# Designing a minibinder against NifU

The target is the bacterial nitrogen fixation protein NifU.

Target sequence: MSDLTDLYQTVILDHNKRPRNRGKPPAANRVATGDNPTCGDSCTVYLQLDGDRIADIGFEGSGCAISQASASLMTTRLKGKTAAEAAADYEQFRHIVTTGEQPEEFDELAAFAGVHAYPARIKCATLSWHAALEALRNGRPSSAV

Starting binder: HYTREDFKRVLRRFFELLWSIPPKMNLTEEEKERAKRYLRELVDIAIELGSEDFFEDTEVVVDAIVHYYEDEEFKREIERMLEEAKRR

Predicted starting complex, target first:
């Protein structure tokens, strides 16, 4: 790659232009909403839990390019995973966005490493992940059950 | 005569400017002029290269400005610059 910064911009832009899993899954049975009081961003995450496994996941909300791309990427990472695996993925992501440490192997999460230099944007990046973890722990049943 | 690398370079600088300014803070007049200059450069490059993808990328940055900053006159000017560029 000629520039890691260019690669990371491409990932963020792609997820904004072509969001993955946007919307409510038909069989969603958990929902949680996260709000960022600093900037007014909002993200609702819907889960279809099958036992402790995320059989399907979707998101809706409003926010900046960082929060939208993070939500989109988050859904692709968490689909099919258990709650424990989701928590581990979040800890990896949180480490990247708070420290800027690059993974040794290529990973789309690395697109957010630059966020560490802009503390006001860290909450933008983590908003959707917090909503997803809340839905796993304490989410309310979707009205469309 | 612009290249695809010119677009990426200007886009990176634009993102870096915006990320350095906390949400809901008023931009200084200098910051507003820098943002407008970056937007004009992106538009000029996108037009010369004839790439819809570059216009889509530019729209993502414009949306970020509209979402994060509260200066209504500045936001209207940014939106007008993009709309005028789409007609070129």
């Amino acid at each position: 790659m000629s520039d890691l910064t260019d690669l990371y911009q491409t990932v963020i832009l792609d997820h904004n232009k072509r969001p993955r899993n946007r919307g409510k899954p038909p069989a969603a049975n958990r929902v949680a909403t996260g709000d960022n009081p600093t900037c007014g961003d909002s993200c609702t995450v819907y889960l279809q839990l099958d036992g402790d496994r995320i059989a399907d996941i979707g998101f809706e909300g409003s926010g900046c390019a960082i929060s939208q791309a993070s939500a989109s990427l988050m859904t692709t990472r968490l689909k099919g995973k258990t709650a424990a695996e989701a928590a581990a993925d979040y800890e990896q992501f949180r480490h990247i966005v708070t420290t800027g440490e690059q993974p040794e192997e290529f990973d789309e999460l690395a697109a957010f490493a630059g966020v560490h230099a802009y503390p006001a944007r860290i909450k933008c990046a983590t908003l959707s992940w917090h909503a997803a973890l809340e839905a796993l722990r304490n989410g309310r049943p979707s009205s469309a059950v | 005569h612009y290249t695809r690398e010119d677009f990426k370079r200007v886009l990176r600088r634009f993102f870096e400017l915006l990320w350095s300014i906390p949400p809901k803070m008023n931009l200084t007049e200098e910051e507003k002029e820098r943002a407008k200059r970056y937007l004009r450069e992106l538009v000029d490059i996108a037009i010369e290269l004839g790439s819809e993808d570059f216009f889509e990328d530019t729209e993502v940055v414009v949306d970020a400005i509209v979402h994060y900053y509260e200066d209504e006159e500045f936001k209207r000017e940014i939106e007008r610059m993009l709309e005028e560029a789409k007609r070129r």

Every structure and outcome here is computed, so the effects on binding are plausible estimates and not measurements.

## Variant 1

What happens when Asp57 to Thr and His67 to Gln are made in the binder's third helix?

Result: The variant ranks lower than its parent, the best design so far, which is kept. Asp57 formed a salt bridge with target Lys17, and His67 lay against target Ser62 and Gly63. Threonine cannot supply that charge, but the variant's placement is too uncertain to assign blame.

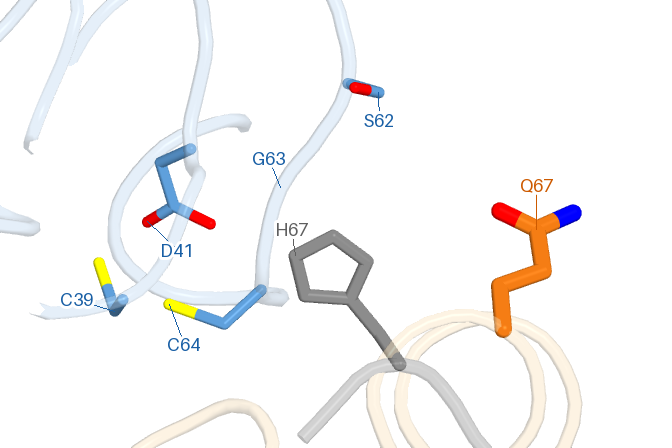
His67 to Gln near target Asp41, Ser62 and Gly63, with the old side chain gray, the new one orange and target residues blue. In every panel, a dashed line is a polar contact in that particular model; the text follows the consensus of the predictions, so the two can differ.

## Variant 2

What does Ala64 to Asp do in the same helix?

Result: The modelled interface improves greatly, and this becomes the parent. Alanine made no consistent contact, whereas aspartate rests against target Cys64 and hydrogen-bonds to the backbone of target Ala65. That residue begins a helix, where exposed backbone NH groups probably welcome a carboxylate. Binder Asp53 also gains a salt bridge with target Lys17.

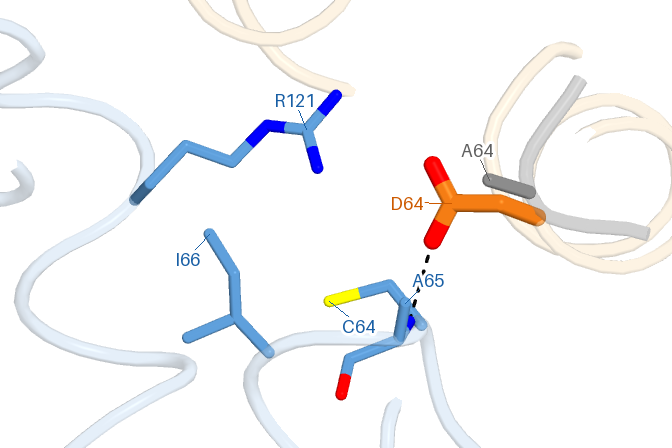
Ala64 to Asp beside target Cys64, Ala65, Ile66 and Arg121.

## Variant 3

How do Phe15 to Val, in the first helix, and His67 to Tyr fare?

Result: The ranking is essentially unchanged, so the parent stays. Valine touches target Tyr8, where phenylalanine touched Leu13. Tyrosine keeps histidine's hydrogen bond to target Asp41 and adds bonds to the backbone of Gly40 and Asp41. Gains and losses may cancel.

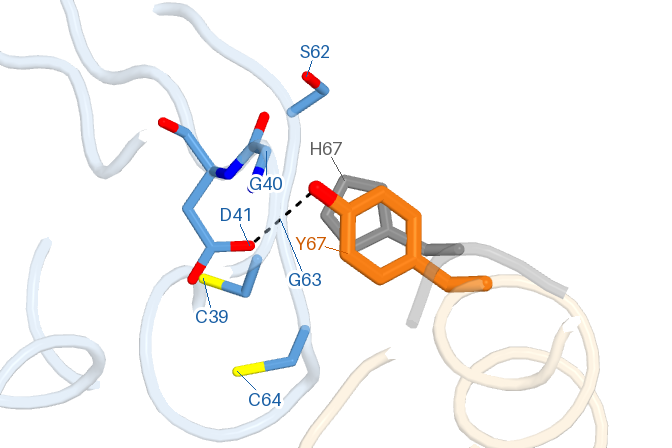
His67 to Tyr with target Gly40, Asp41, Gly63 and Cys64.

## Variant 4

Does Leu18 to Ile, in the first helix, matter?

Result: Predicted binding holds about level, and leucine is retained. Either residue hydrogen-bonds to target Arg121 through its own backbone, which may explain the tolerance. Binder Asp53 loses its salt bridge to target Lys17 at no evident cost.

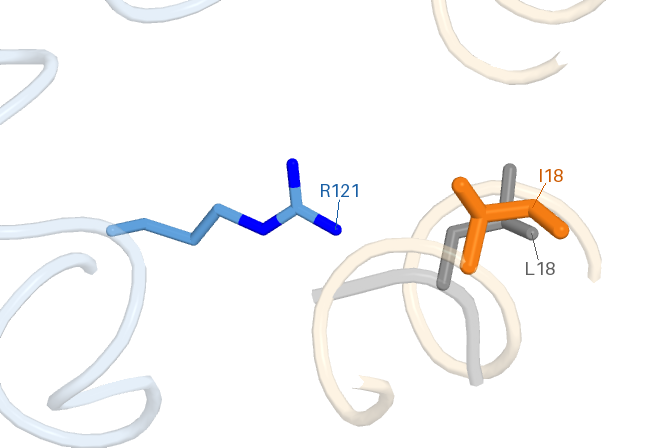
Leu18 to Ile beside target Arg121.

## Variant 5

What follows from Pro23 to Thr, in the loop after the first helix, with Asp64 to Pro?

Result: The modelled interface deteriorates sharply, and both changes are dropped. Binder positions 23 and 24 lose touch with target Cys39. Pro64 only grazes target Arg121, and the hydrogen bond to the target's Ala65 backbone disappears. Proline also tends to disrupt helices, making it the likelier culprit.

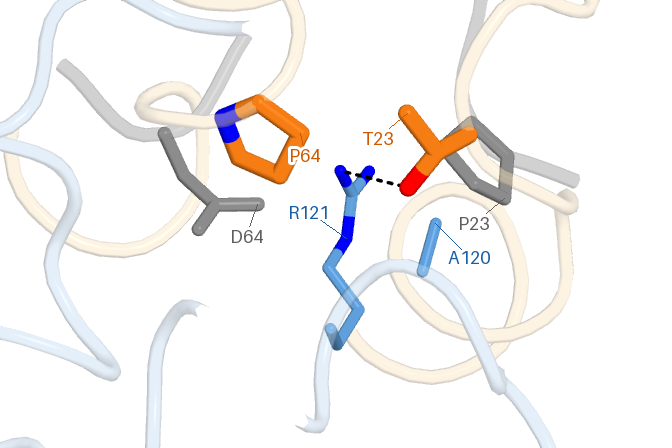
Pro23 to Thr and Asp64 to Pro near target Ala120 and Arg121, with the old binder laid onto the new pose.

## Variant 6

What about Phe15 to Leu with Asp57 to Tyr?

Result: The pair is expected to hurt considerably and is discarded. Leucine loses phenylalanine's contact with target Leu13. Tyr57 still touches Leu13 but, being uncharged, gives up the salt bridge to target Lys17. Either loss could contribute.

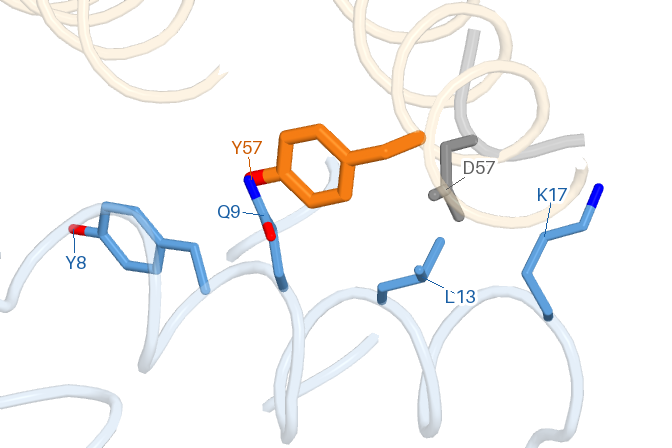
Asp57 to Tyr near target Gln9, Leu13 and Lys17.

## Variant 7

How does the first helix respond to Lys8 to Arg and Phe15 to Trp?

Result: These changes are predicted to improve binding, and both carry forward. Tryptophan lies against target Gln9 and Ala65, where phenylalanine met Leu13. Arg8 merely brushes target Asp6 and Gln9, without the backbone hydrogen bond Lys8 made to Gln9. The larger ring may cover the surface better, though its effect is not isolated.

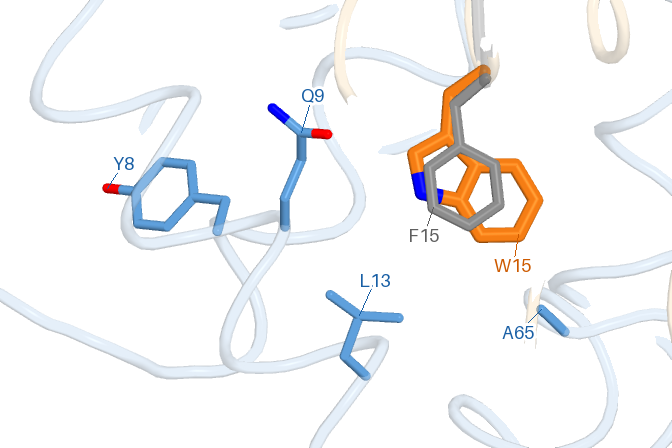
Phe15 to Trp among target Tyr8, Gln9, Leu13 and Ala65.

## Variant 8

What comes of Pro22 to Tyr, in the loop, with His67 to Lys?

Result: The variant ranks far lower, leaving the parent in place. Pro22 only skimmed target Ala120 and Arg121, while His67 hydrogen-bonded to target Asp41. Lysine might seem a good partner for that acid, but the complex cannot be modelled reliably, so the cause remains open.

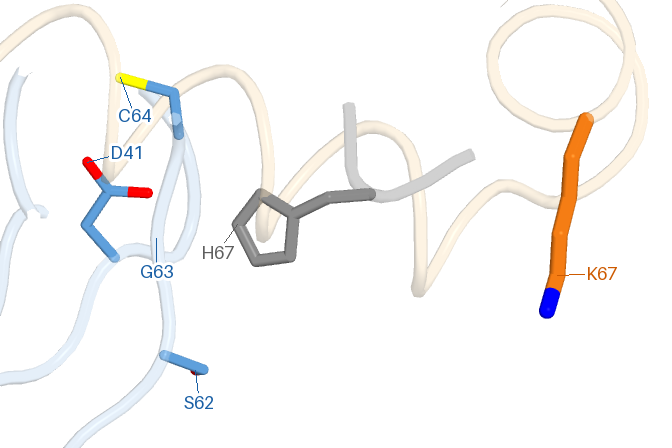
His67 to Lys near target Asp41, Ser62 and Gly63, with the variant laid onto the earlier design's pose.

## Variant 9

What is the effect of Asp57 to Glu and Tyr69 to Lys in the third helix?

Result: The modelled interaction gets weaker, and neither is kept. Glutamate preserves the salt bridge to target Lys17. Lysine, however, replaces tyrosine's hydrogen bond to target Arg121 with a nearby positive charge, which probably repels it. Binder Asp53 and His67 also lose their links to target Lys17 and Asp41, respectively.

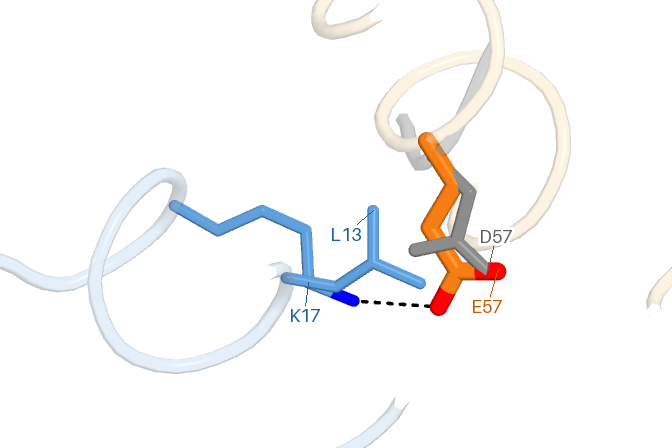
Asp57 to Glu beside target Leu13 and Lys17.

## Variant 10

How does Leu18 to Tyr compare with the parent?

Result: It is predicted to impair binding, so leucine stays. The backbone hydrogen bond to target Arg121 survives, and binder Pro22 even settles against target Ala120. The contacts do not explain the decline.

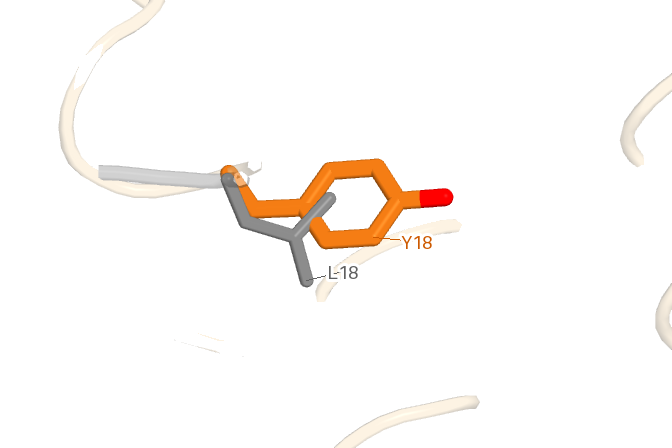
Leu18 to Tyr, with no target residue close enough to be drawn.

## Variant 11

What do Thr58 to Val and Tyr68 to Gln do in the third helix?

Result: The modelled interface improves, giving a new parent. Tyr68 spread across target Cys39, Asp41, Cys64, Arg121 and Cys124, hydrogen-bonding to Asp41. The smaller glutamine still touches Cys64 and bonds to Arg121 instead, which may suit this spot better. Position 58 has no lasting target contact either way, though valine could help indirectly.

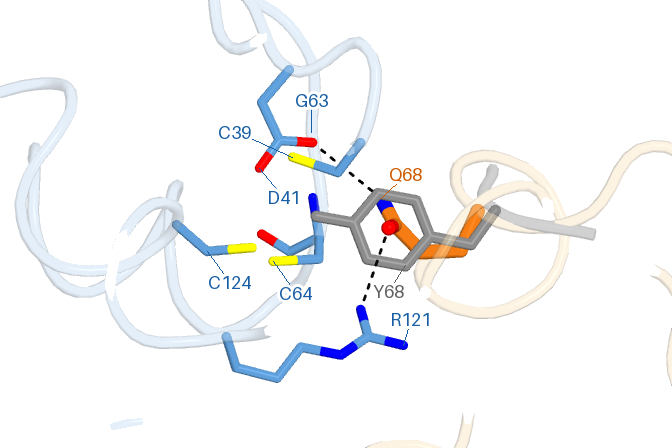
Tyr68 to Gln among target Cys39, Asp41, Cys64 and Arg121.

## Variant 12

What if Pro23 to Ala accompanies the reversal Gln68 to Tyr?

Result: This ranks lower and is set aside. Alanine keeps proline's contact with target Cys39 but not Arg121. Tyrosine regains much of its broad footprint, trading the hydrogen bond to target Arg121 for one to Asp41. This fits a preference for glutamine, although alanine may share responsibility.

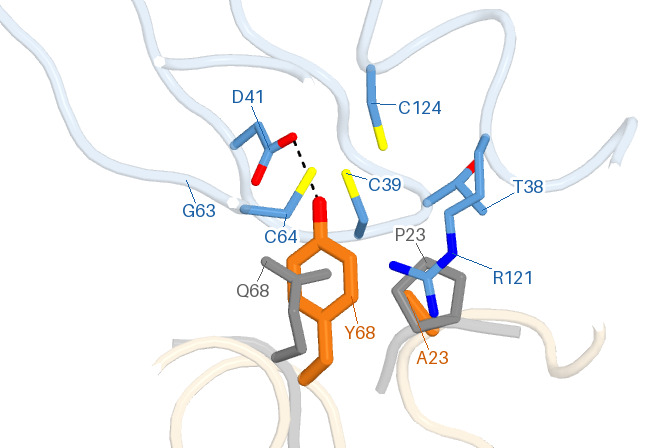
Gln68 to Tyr and Pro23 to Ala near target Cys39, Asp41, Cys64 and Arg121.

## Variant 13

And Pro23 to Leu with Gln68 to His?

Result: Predicted binding is much weaker, and the parent stands. Leucine adds target Thr38 to proline's contacts, and histidine hydrogen-bonds to target Asp41 and the Cys64 backbone. However, glutamine's bond to target Arg121 goes, as does binder Ser20's contact with target Tyr118. Those losses may outweigh the additions.

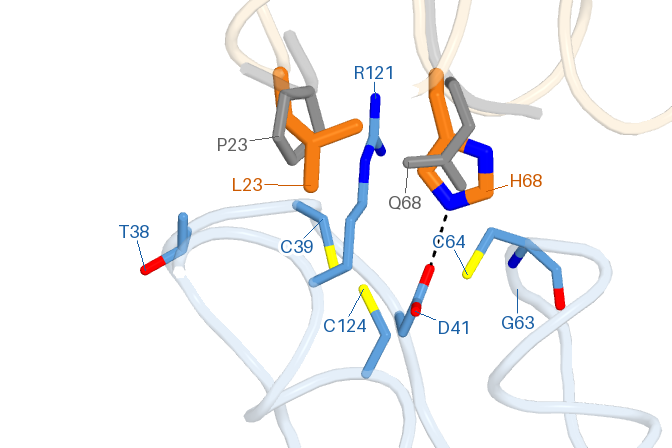
Pro23 to Leu and Gln68 to His near target Thr38, Asp41, Cys64 and Arg121.

## Variant 14

Where does Leu18 to Phe rank?

Result: It ranks lower than the parent and is not adopted. The backbone bond to target Arg121 persists, so the contacts offer no explanation. With tyrosine also lower and isoleucine neutral, an aromatic ring may fit poorly within the binder here.

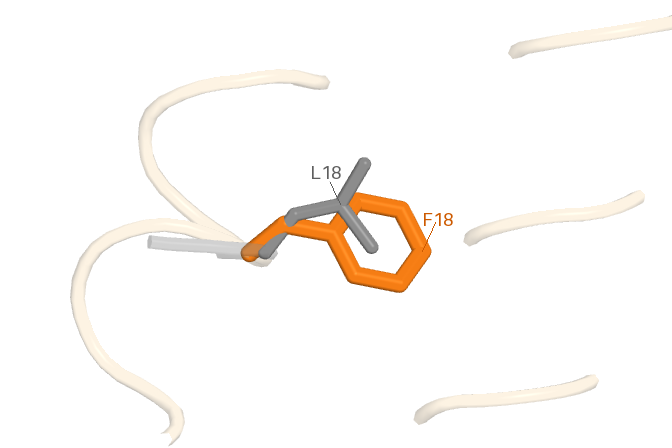
Leu18 to Phe, with no target residue near enough to be shown.

## Variant 15

What happens with Leu11 to Tyr in the first helix and Glu56 to Tyr in the third?

Result: The modelled interaction gets far weaker, so both are rejected. Tyr11 touches target Gln9 and Leu13 as leucine did, but binder Trp15 loses those residues and Ile12, perhaps through crowding. Tyr56 hardly reaches target Lys17 and forfeits glutamate's salt bridge to target Arg18.

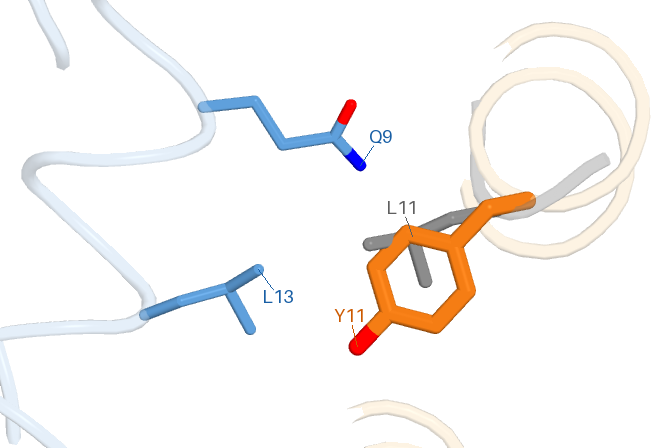
Leu11 to Tyr beside target Gln9 and Leu13.

## Variant 16

How do Pro23 to Gly, in the loop, and Ile65 to Phe, in the third helix, perform?

Result: Together they are expected to help, and the variant becomes the parent. Glycine gives up proline's contacts with target Cys39 and Arg121, and binder Tyr69 loses its bond to Arg121. In exchange, binder Lys24 forms a backbone-to-backbone hydrogen bond with target Thr38, and His67 bonds to the target's Cys39 backbone. Glycine may let the loop resettle, but Phe65 could also contribute, although, like isoleucine, it makes no consistent target contact.

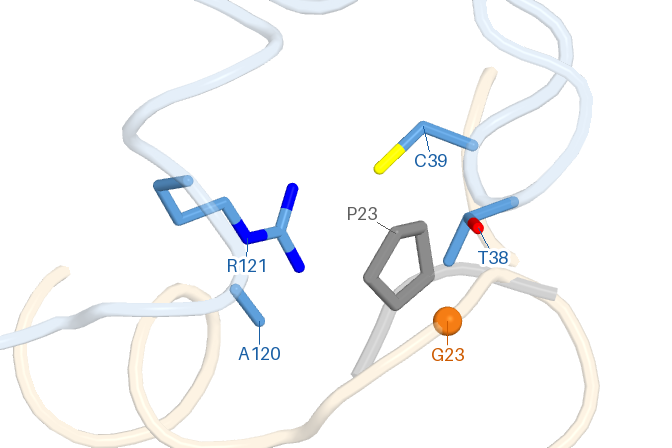
Pro23 to Gly near target Thr38, Cys39 and Arg121.

## Variant 17

What results from Lys24 to Ala and His67 to Val?

Result: The variant ranks about level with the parent, which is retained. Alanine loses the bond to target Thr38 and the contact with Cys39. Valine touches only target Gly63, without histidine's bonds to Cys39 and Asp41. Binder Gln68 regains contact with target Cys64, but why the losses cost so little is unclear.

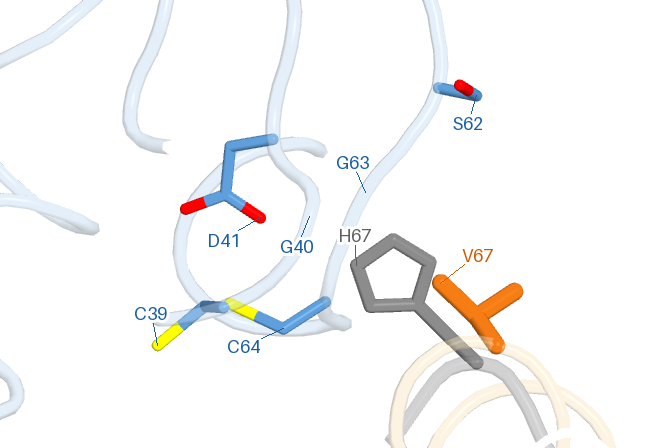
His67 to Val near target Cys39, Asp41 and Gly63.

## What does this target want from a binder?

The best design is variant 16, which ranks far higher than the start and has a confidently predicted interface.

Final binder: HYTREDFRRVLRRFWELLWSIPGKMNLTEEEKERAKRYLRELVDIAIELGSEDFFEDVEVVVDDFVHQYEDEEFKREIERMLEEAKRR

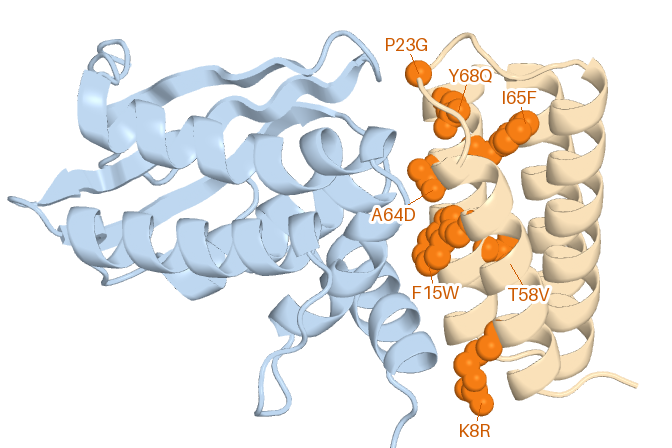
The final complex, with the target pale blue, the binder pale orange and side chains that differ from the start as orange spheres.

The predictions most clearly favor aspartate at binder position 64, bonding to the backbone of target Ala65. They also favor acids at binder positions 56 and 57, facing target Arg18 and Lys17, although the evidence there comes from paired changes.

Nonpolar binder residues cover the adjoining surface: Trp15 meets target Tyr8, Gln9, Ile12 and Leu13, Trp19 reaches Ile66 and Tyr118, and Val60 rests on Leu13. Target Arg121 takes hydrogen bonds from binder Gln68 and the backbones of Leu18 and Ile21. Position 18 does best with leucine or isoleucine, while glycine at 23 is favored in company with Phe65. The polar contacts of binder Lys24 and His67 appear dispensable.

The predictions argue against aromatic rings at binder position 18 and, less directly, against rings at 68, proline at 64, tyrosine in place of the acids, and a positive charge beside target Arg121.